# A nanobody against the tellurite resistance protein TerB

The starting design was a nanobody modelled against TerB from Hyphomicrobiales. All structures and binding changes described here were computed, and none was measured in a laboratory. Numbering runs sequentially along each chain and follows no antibody scheme.

Target: MGFAVEKSRTIISAMILGRKVTAQDVAWLRREVFADGEVTRESAEELFAVVRAGMSNAPEWTELFVELITDYVVWQSRPTGVVTDEEAEWLIGRADECKSLDALAALVNVLAEAHRAPQWFVTAVRARALQWPGVEAALRARA

Starting nanobody: QVQLQESGGGLVQAGGSLRLSCAASGNTFSLLFMGWYRQAPGKEREFVAAIKSYGRTYYADSVKGRFTISRDNAKNTVYLQMNSLKPEDTAVYYCASLKFGYWGQGTQVTVSS

In silico complex, binder last:
């Protein structure tokens, strides 16, 4: 199971890196790759690779990316509903490698959905959101 | 601008069942990420179950297989079906909108041995 999922997600990265992700691509990913909603660390890494590519992707991509990263960090990692120090460190590291509003949106949503997170992570996410007031305002409007 | 009201709590014998309801009023309920938390006397509030807008559900290990969260968007209501209840499930149960920090008043569930 895990190897098949990893292989599929490697193909995702190869298929869409270097071009814009369309709404049709997102529909395909939801149907064919993430039908069961399970997100592994390996697939989370591939999702970040797509964001790191820096393309101006469809809004549906942002929604999918934020949803899947949040599910991985908060809901599918143990303890359920909690951001651990280890996952927070990983997430901040990957987000910092991106020059992307998608990565910031994922950080903000992780904080919004978790019922507990390390205080240093809360501070780190808020600091990043304050540096980008347009993104913060846009995220509040969508919430 | 969302108000949450729990109902359905009460006293039940171990092995029994209860169904909690959480009625939401205000903005569009179908966009809310909803959950149930509980707090026993002298303990920290703990996560019980969550349901996301597209229907995916998550459960604390202590209730998995016994509790089921569901939603009825037409009634703006979230439910928690609690089966095979144990004395350690005794707590005040709170409905919450997880992204927006709205909480209900709580409903007492007491499971007698």
């Amino acid at each position: 199971m895990g190897f098949a999922v990893e292989k599929s997600r490697t193909i995702i990265s190869a298929m869409i890196l270097g071009r814009k992700v369309t709404a049709q691509d997102v529909a395909w990913l939801r149907r064919e790759v993430f039908a069961d909603g399970e997100v592994t660390r390996e697939s989370a890494e591939e999702l970040f690779a797509v964001v790191r590519a820096g393309m101006s992707n469809a809004p549906e991509w942002t929604e999918l990316f934020v949803e899947l990263i949040t599910d991985y960090v908060v809901w599918q990692s143990r303890p359920t509903g909690v951001v651990t120090d280890e996952e927070a460190e990983w997430l901040i590291g990957r987000a910092d490698e991106c020059k992307s509003l998608d990565a910031l949106a994922a950080l903000v949503n992780v904080l919004a959905e978790a019922h507990r997170a390390p205080q240093w992570f809360v501070t780190a996410v808020r600091a990043r959101a304050l540096q980008w007031p347009g993104v913060e305002a846009a995220l509040r409007a969508r919430a | 601008q969302v108000q949450l009201q729990e109902s359905g709590g009460g006293l039940v014998q171990a092995g029994g069942s209860l169904r909690l309801s959480c009625a939401a009023s205000g903005n569009t309920f179908s966009l809310l990420f909803m959950g149930w938390y509980r707090q026993a006397p002298g303990k920290e509030r703990e996560f019980v179950a969550a349901i996301k807008s597209y229907g995916r559900t998550y459960y604390a290990d202590s209730v998995k297989g016994r509790f089921t969260i569901s939603r009825d968007n037409a009634k703006n209501t979230v439910y928690l079906q609690m089966n095979s209840l144990k004395p350690e499930d005794t707590a005040v149960y709170y409905c919450a909108s997880l992204k927006f920090g709205y909480w209900g008043q709580g409903t007492q569930v007491t499971v007698s041995s």

The nanobody's F33, F47, A50, Y58 and L98 gathered around the target's helical W75. Its K52 formed salt bridges with target D71 and E113, and its K99 also paired with E113. Framework residues Y37 and F47 lay against target loop residue H115, while framework D61 paired with target R78.

## 1. Y54N and Y59T

In CDR2, Y54 rested against target E67 and Y59 grazed target T80. Set against the starting design, the Y54N/Y59T mutant was predicted to bind far worse. It could not be placed reliably on the target, so no new contacts could be read. Removing two aromatic rings may have cost packing or loop support, but neither mutation could be singled out.

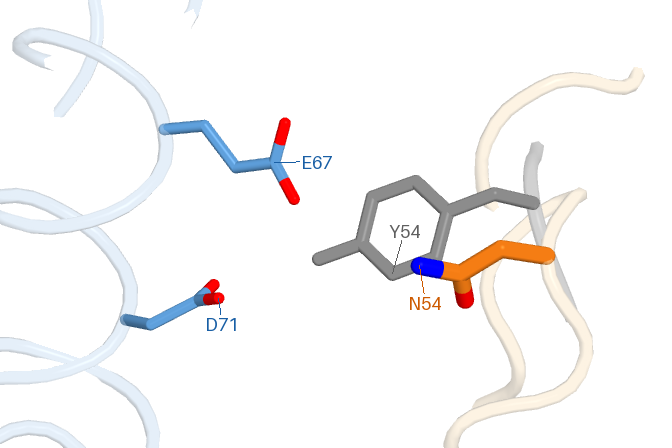
Y54N near target E67 and D71, with the old side chain gray, the new one orange and target residues blue. Each close-up shows one of several predicted models, with close polar atoms joined by dashes; the text counts only contacts that most of the models share.

## 2. A50L and K99R

A50 in CDR2 touched target W75, while K99 in CDR3 hydrogen-bonded to target N109, lay against A112 and paired with E113. Predicted binding after A50L and K99R was worse than that of the running best. No dependable pose emerged. Leucine may have crowded W75, or arginine may have fitted the lysine's site poorly.

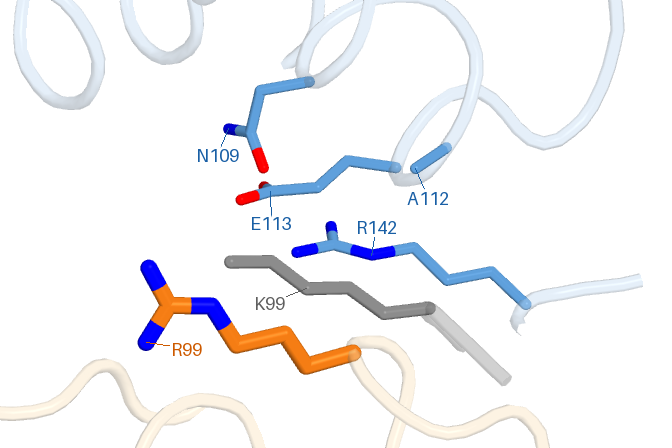
K99R beside target N109, A112, E113 and R142.

## 3. F33G and K52R

F33 in CDR1 contacted target W75 and E113, and K52 in CDR2 bridged target D71 and E113. Under F33G and K52R, computed affinity held steady. Arginine kept both salt bridges, while glycine made no lasting contact. The binder's K99 lost its salt bridge, and its F100 left target A143. The ring at 33 seemed dispensable, unless the arginine compensated for it.

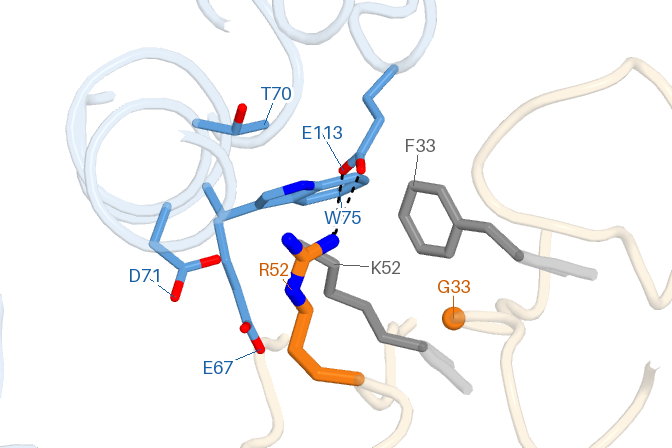
K52R and F33G near target D71, W75 and E113.

## 4. F33S and G101R

F33S again removed the ring beside target W75 and E113, while G101R replaced a CDR3 glycine with no regular partner. The modelled hold on the target tightened, and this mutant became the running best. Neither new residue made a steady contact, but the pose shifted and the binder's K99 lost its salt bridge to E113. A smaller residue at 33 may have let the nanobody settle differently, though the contacts did not explain the gain.

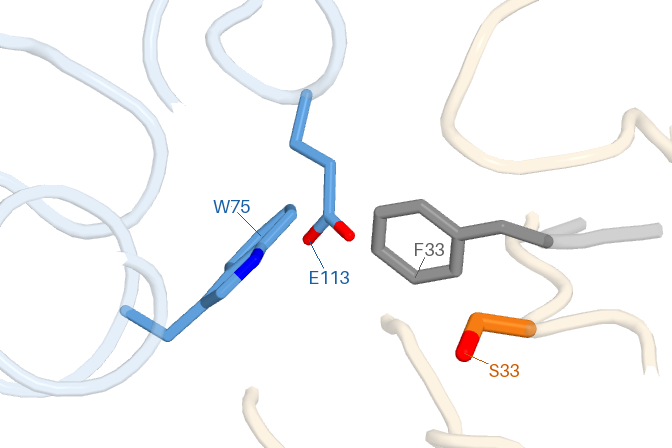
F33S near target W75 and E113.

## 5. Y54R and Y58F

In CDR2, Y54 now touched target E67 and hydrogen-bonded to D71. Y58 lay against target W75 and Q76, with a hydrogen bond to the latter. Introducing Y54R and Y58F was predicted to improve binding, and both were carried forward.

R54 formed a salt bridge with E67 and leaned on target R30 despite their like charges, while F58 kept the W75 contact. The binder's R56 traded a hydrogen bond to the target's D36 backbone for salt bridges with E38 and D71 and a hydrogen bond to Q76. The two arginines plausibly suited this acidic patch, and removing the hydroxyl at 58 may have freed Q76 for R56.

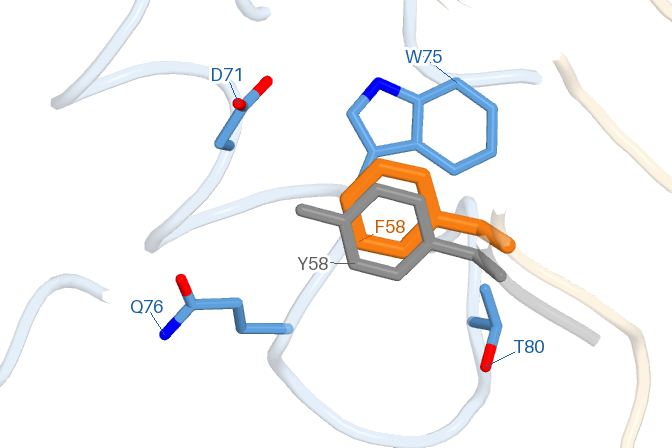
Y58F among target D71, W75, Q76 and T80.

## 6. R54K and F100L

R54 paired with target E67 and touched R30, whereas F100 in CDR3 had no steady partner at this stage. Against the running best, the R54K/F100L mutant showed far inferior predicted binding. Lysine kept the salt bridge and stayed near R30's charge without nestling against it, and the binder's R56 lost its packing with target Q76. L100 made no lasting contact. These modest changes did not account for so large a loss, and either mutation could have contributed.

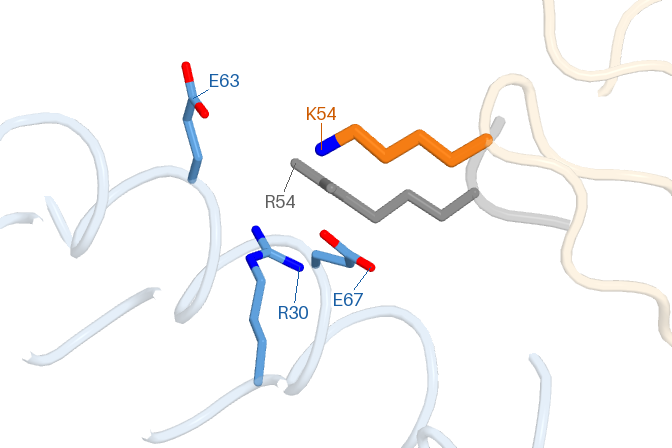
R54K near target R30, E63 and E67.

## 7. F58W

F58 in CDR2 rested against target W75. After F58W, computed binding was worse than that of the running best. Tryptophan reached target D71 and Q76 as well as W75, but the binder's R56 lost both its hydrogen bond and its packing with Q76. The larger ring probably intruded on a more useful interaction.

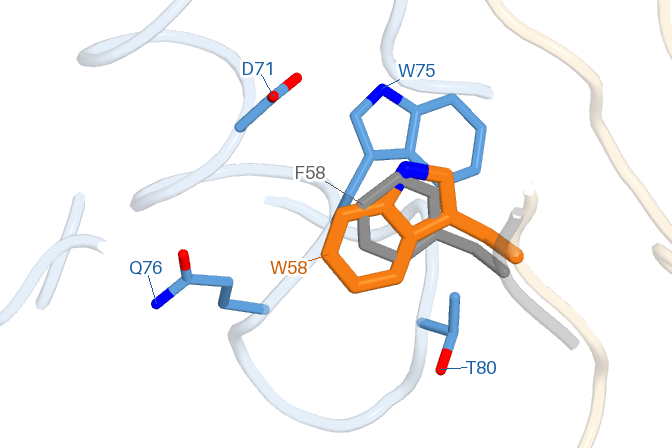
F58W among target D71, W75, Q76 and T80.

## 8. L98I

L98 in CDR3 also touched target W75. Under L98I, predicted affinity went up, giving a new running best. Isoleucine contacted both W75 and target E113, and the backbone of framework R45 gained a hydrogen bond to target H115. Since the two side chains are the same size, branching nearer the backbone probably gave a better fit.

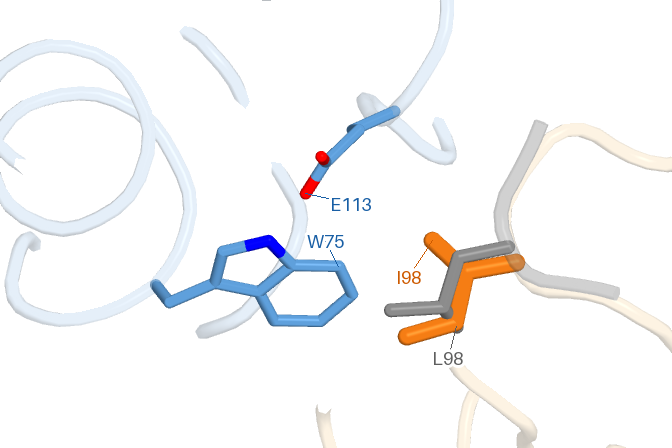
L98I beside target W75 and E113.

## 9. R101G

R101G restored the original glycine at a CDR3 position with no steady target contact. The modelled hold was neither tighter nor looser, and R101 was retained. Glycine likewise found no partner, and the binder's R56 lost its packing with target Q76. This suggested that the gain in mutant 4 owed more to F33S, although the background had since changed.

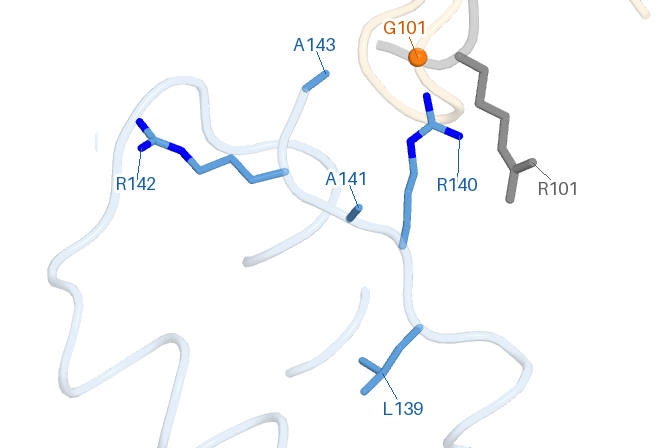
R101G near target residues L139 to A143.

## 10. L31M

L31 in CDR1 had no regular contact with the target. Introducing L31M was predicted to leave binding about the same, so leucine stayed. Methionine made no steady contact either, as might be expected of a position outside the interface.

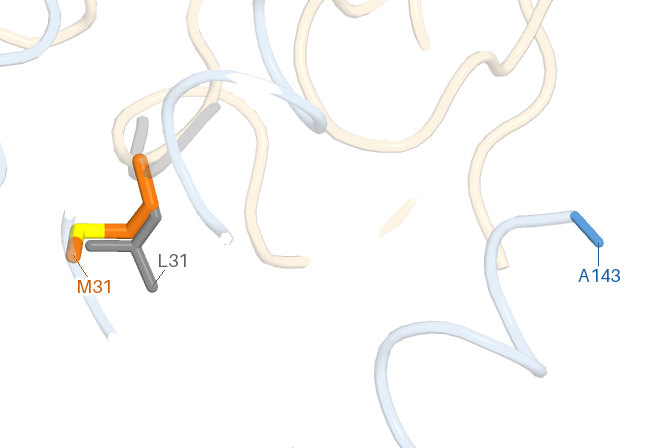
L31M with target A143.

## 11. R54G

R54G removed the CDR2 side chain that met target E67 and R30. Compared with the running best, the mutant had inferior predicted binding. Glycine kept neither contact, and the binder's R56 lost its links to target E38 and Q76. R54 therefore appeared to support its neighbour as well as supplying a salt bridge.

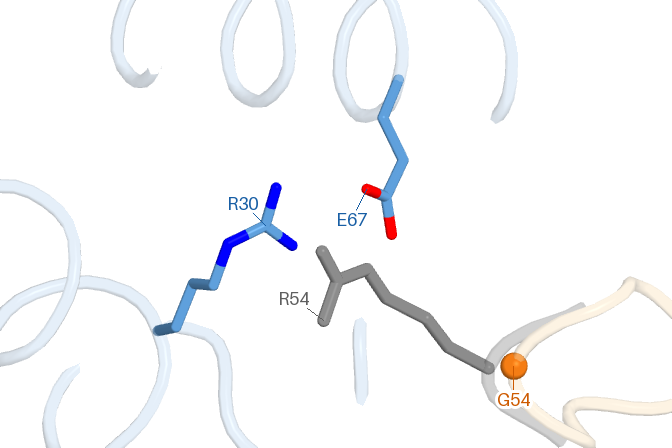
R54G near target R30 and E67.

## 12. R54Y

R54Y returned the starting tyrosine in place of the arginine paired with target E67. Computed binding was worse than that of the running best. Tyrosine touched E67 and hydrogen-bonded to target D71, while the binder's R56 went back to the target's D36 backbone and gave up E38 and Q76. Because F58 was still present, this tied at least part of mutant 5's gain to R54.

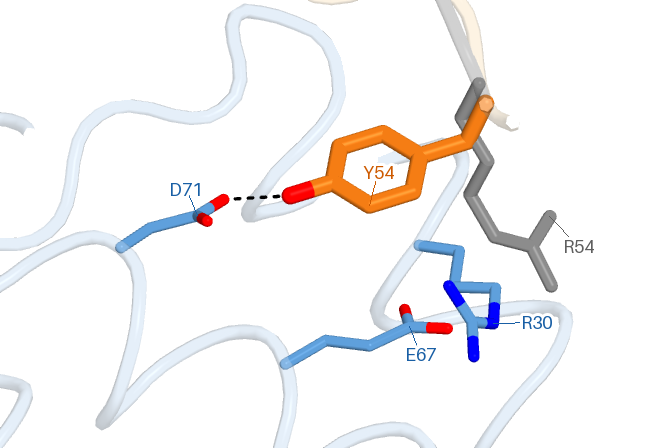
R54Y near target R30, E67 and D71.

## 13. F100W and Y102T

In CDR3, F100 by now lay against target H115, while Y102 had no steady partner. Under F100W and Y102T, predicted affinity held level, and neither was kept. Neither new side chain engaged the target consistently, though the binder's R45 gained a backbone hydrogen bond to target R116. The contact between F100 and H115 seemed expendable or easily offset.

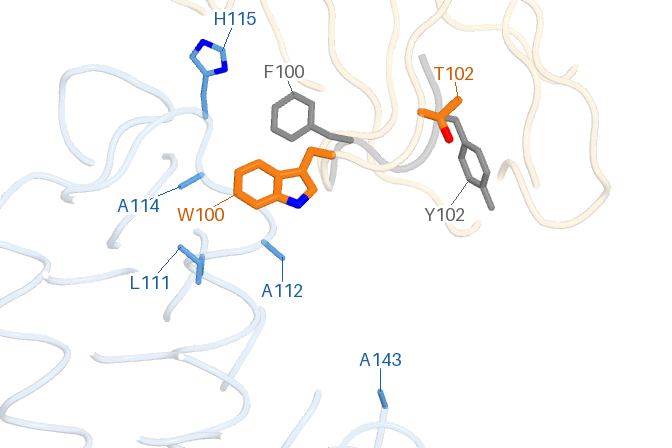
F100W and Y102T near target A112, A114, H115 and A143.

## 14. K99G and Y102R

K99 hydrogen-bonded to target N109 and touched A112 and E113, while Y102 remained unengaged. With K99G and Y102R, the modelled hold was essentially unchanged, and the running best stood. Glycine only brushed target A112, E113 and R142, and R102 found no steady partner. Despite its contacts, the lysine apparently added little in this pose.

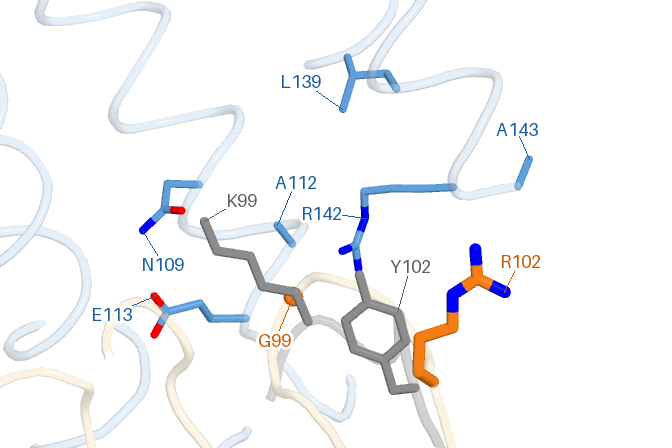
K99G and Y102R near target N109, A112, E113 and R142.

## 15. R54N

R54N put a short, neutral amide in place of the arginine that met target E67 and R30. Binding was predicted to weaken. Asparagine hydrogen-bonded to E67 and the binder's R45 backbone bonded to target R116, but R56 again lost target E38 and Q76. A neutral hydrogen bond seemed unable to replace arginine's charge and reach.

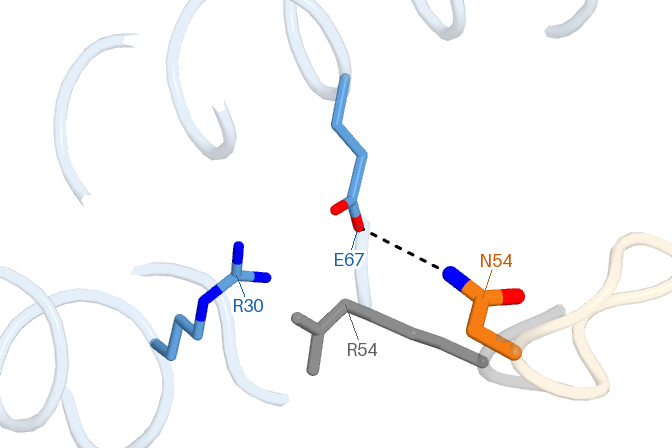
R54N near target R30 and E67.

## What the target wants from a binder

The best design overall was mutant 8, carrying F33S, Y54R, Y58F, L98I and G101R. It was predicted to bind far better than the starting design, with a confidently modelled interface.

Final nanobody: QVQLQESGGGLVQAGGSLRLSCAASGNTFSLLSMGWYRQAPGKEREFVAAIKSRGRTFYADSVKGRFTISRDNAKNTVYLQMNSLKPEDTAVYYCASIKFRYWGQGTQVTVSS

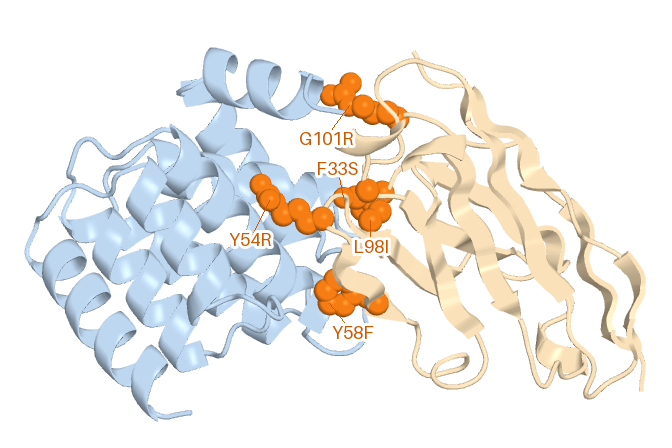
The final complex, with the target pale blue, the binder pale orange and side chains that differ from the start as orange spheres.

The predictions favored a close-fitting nonpolar surround for target W75, supplied by the binder's F47, A50, F58 and I98. Isoleucine outperformed leucine at 98, phenylalanine outperformed tryptophan at 58, and a small residue served at 33.

They also favored positive side chains facing the target's acidic residues: K52 for D71 and E113, R54 for E67, and R56 for E38 and D71. Arginine at 54 beat glycine, tyrosine and asparagine, each of which disturbed R56. Framework contacts from Y37, R45 and F47 to target H115, and from D61 to target R78, completed the interface, although these positions were never varied.

Binder positions 31, 101 and 102 appeared tolerant. The computed results argued against replacing R54 or adding bulk that draws R56 away from target Q76. The pairs Y54N/Y59T, A50L/K99R and R54K/F100L were also disfavored, though the individual contributions within each pair remained unresolved.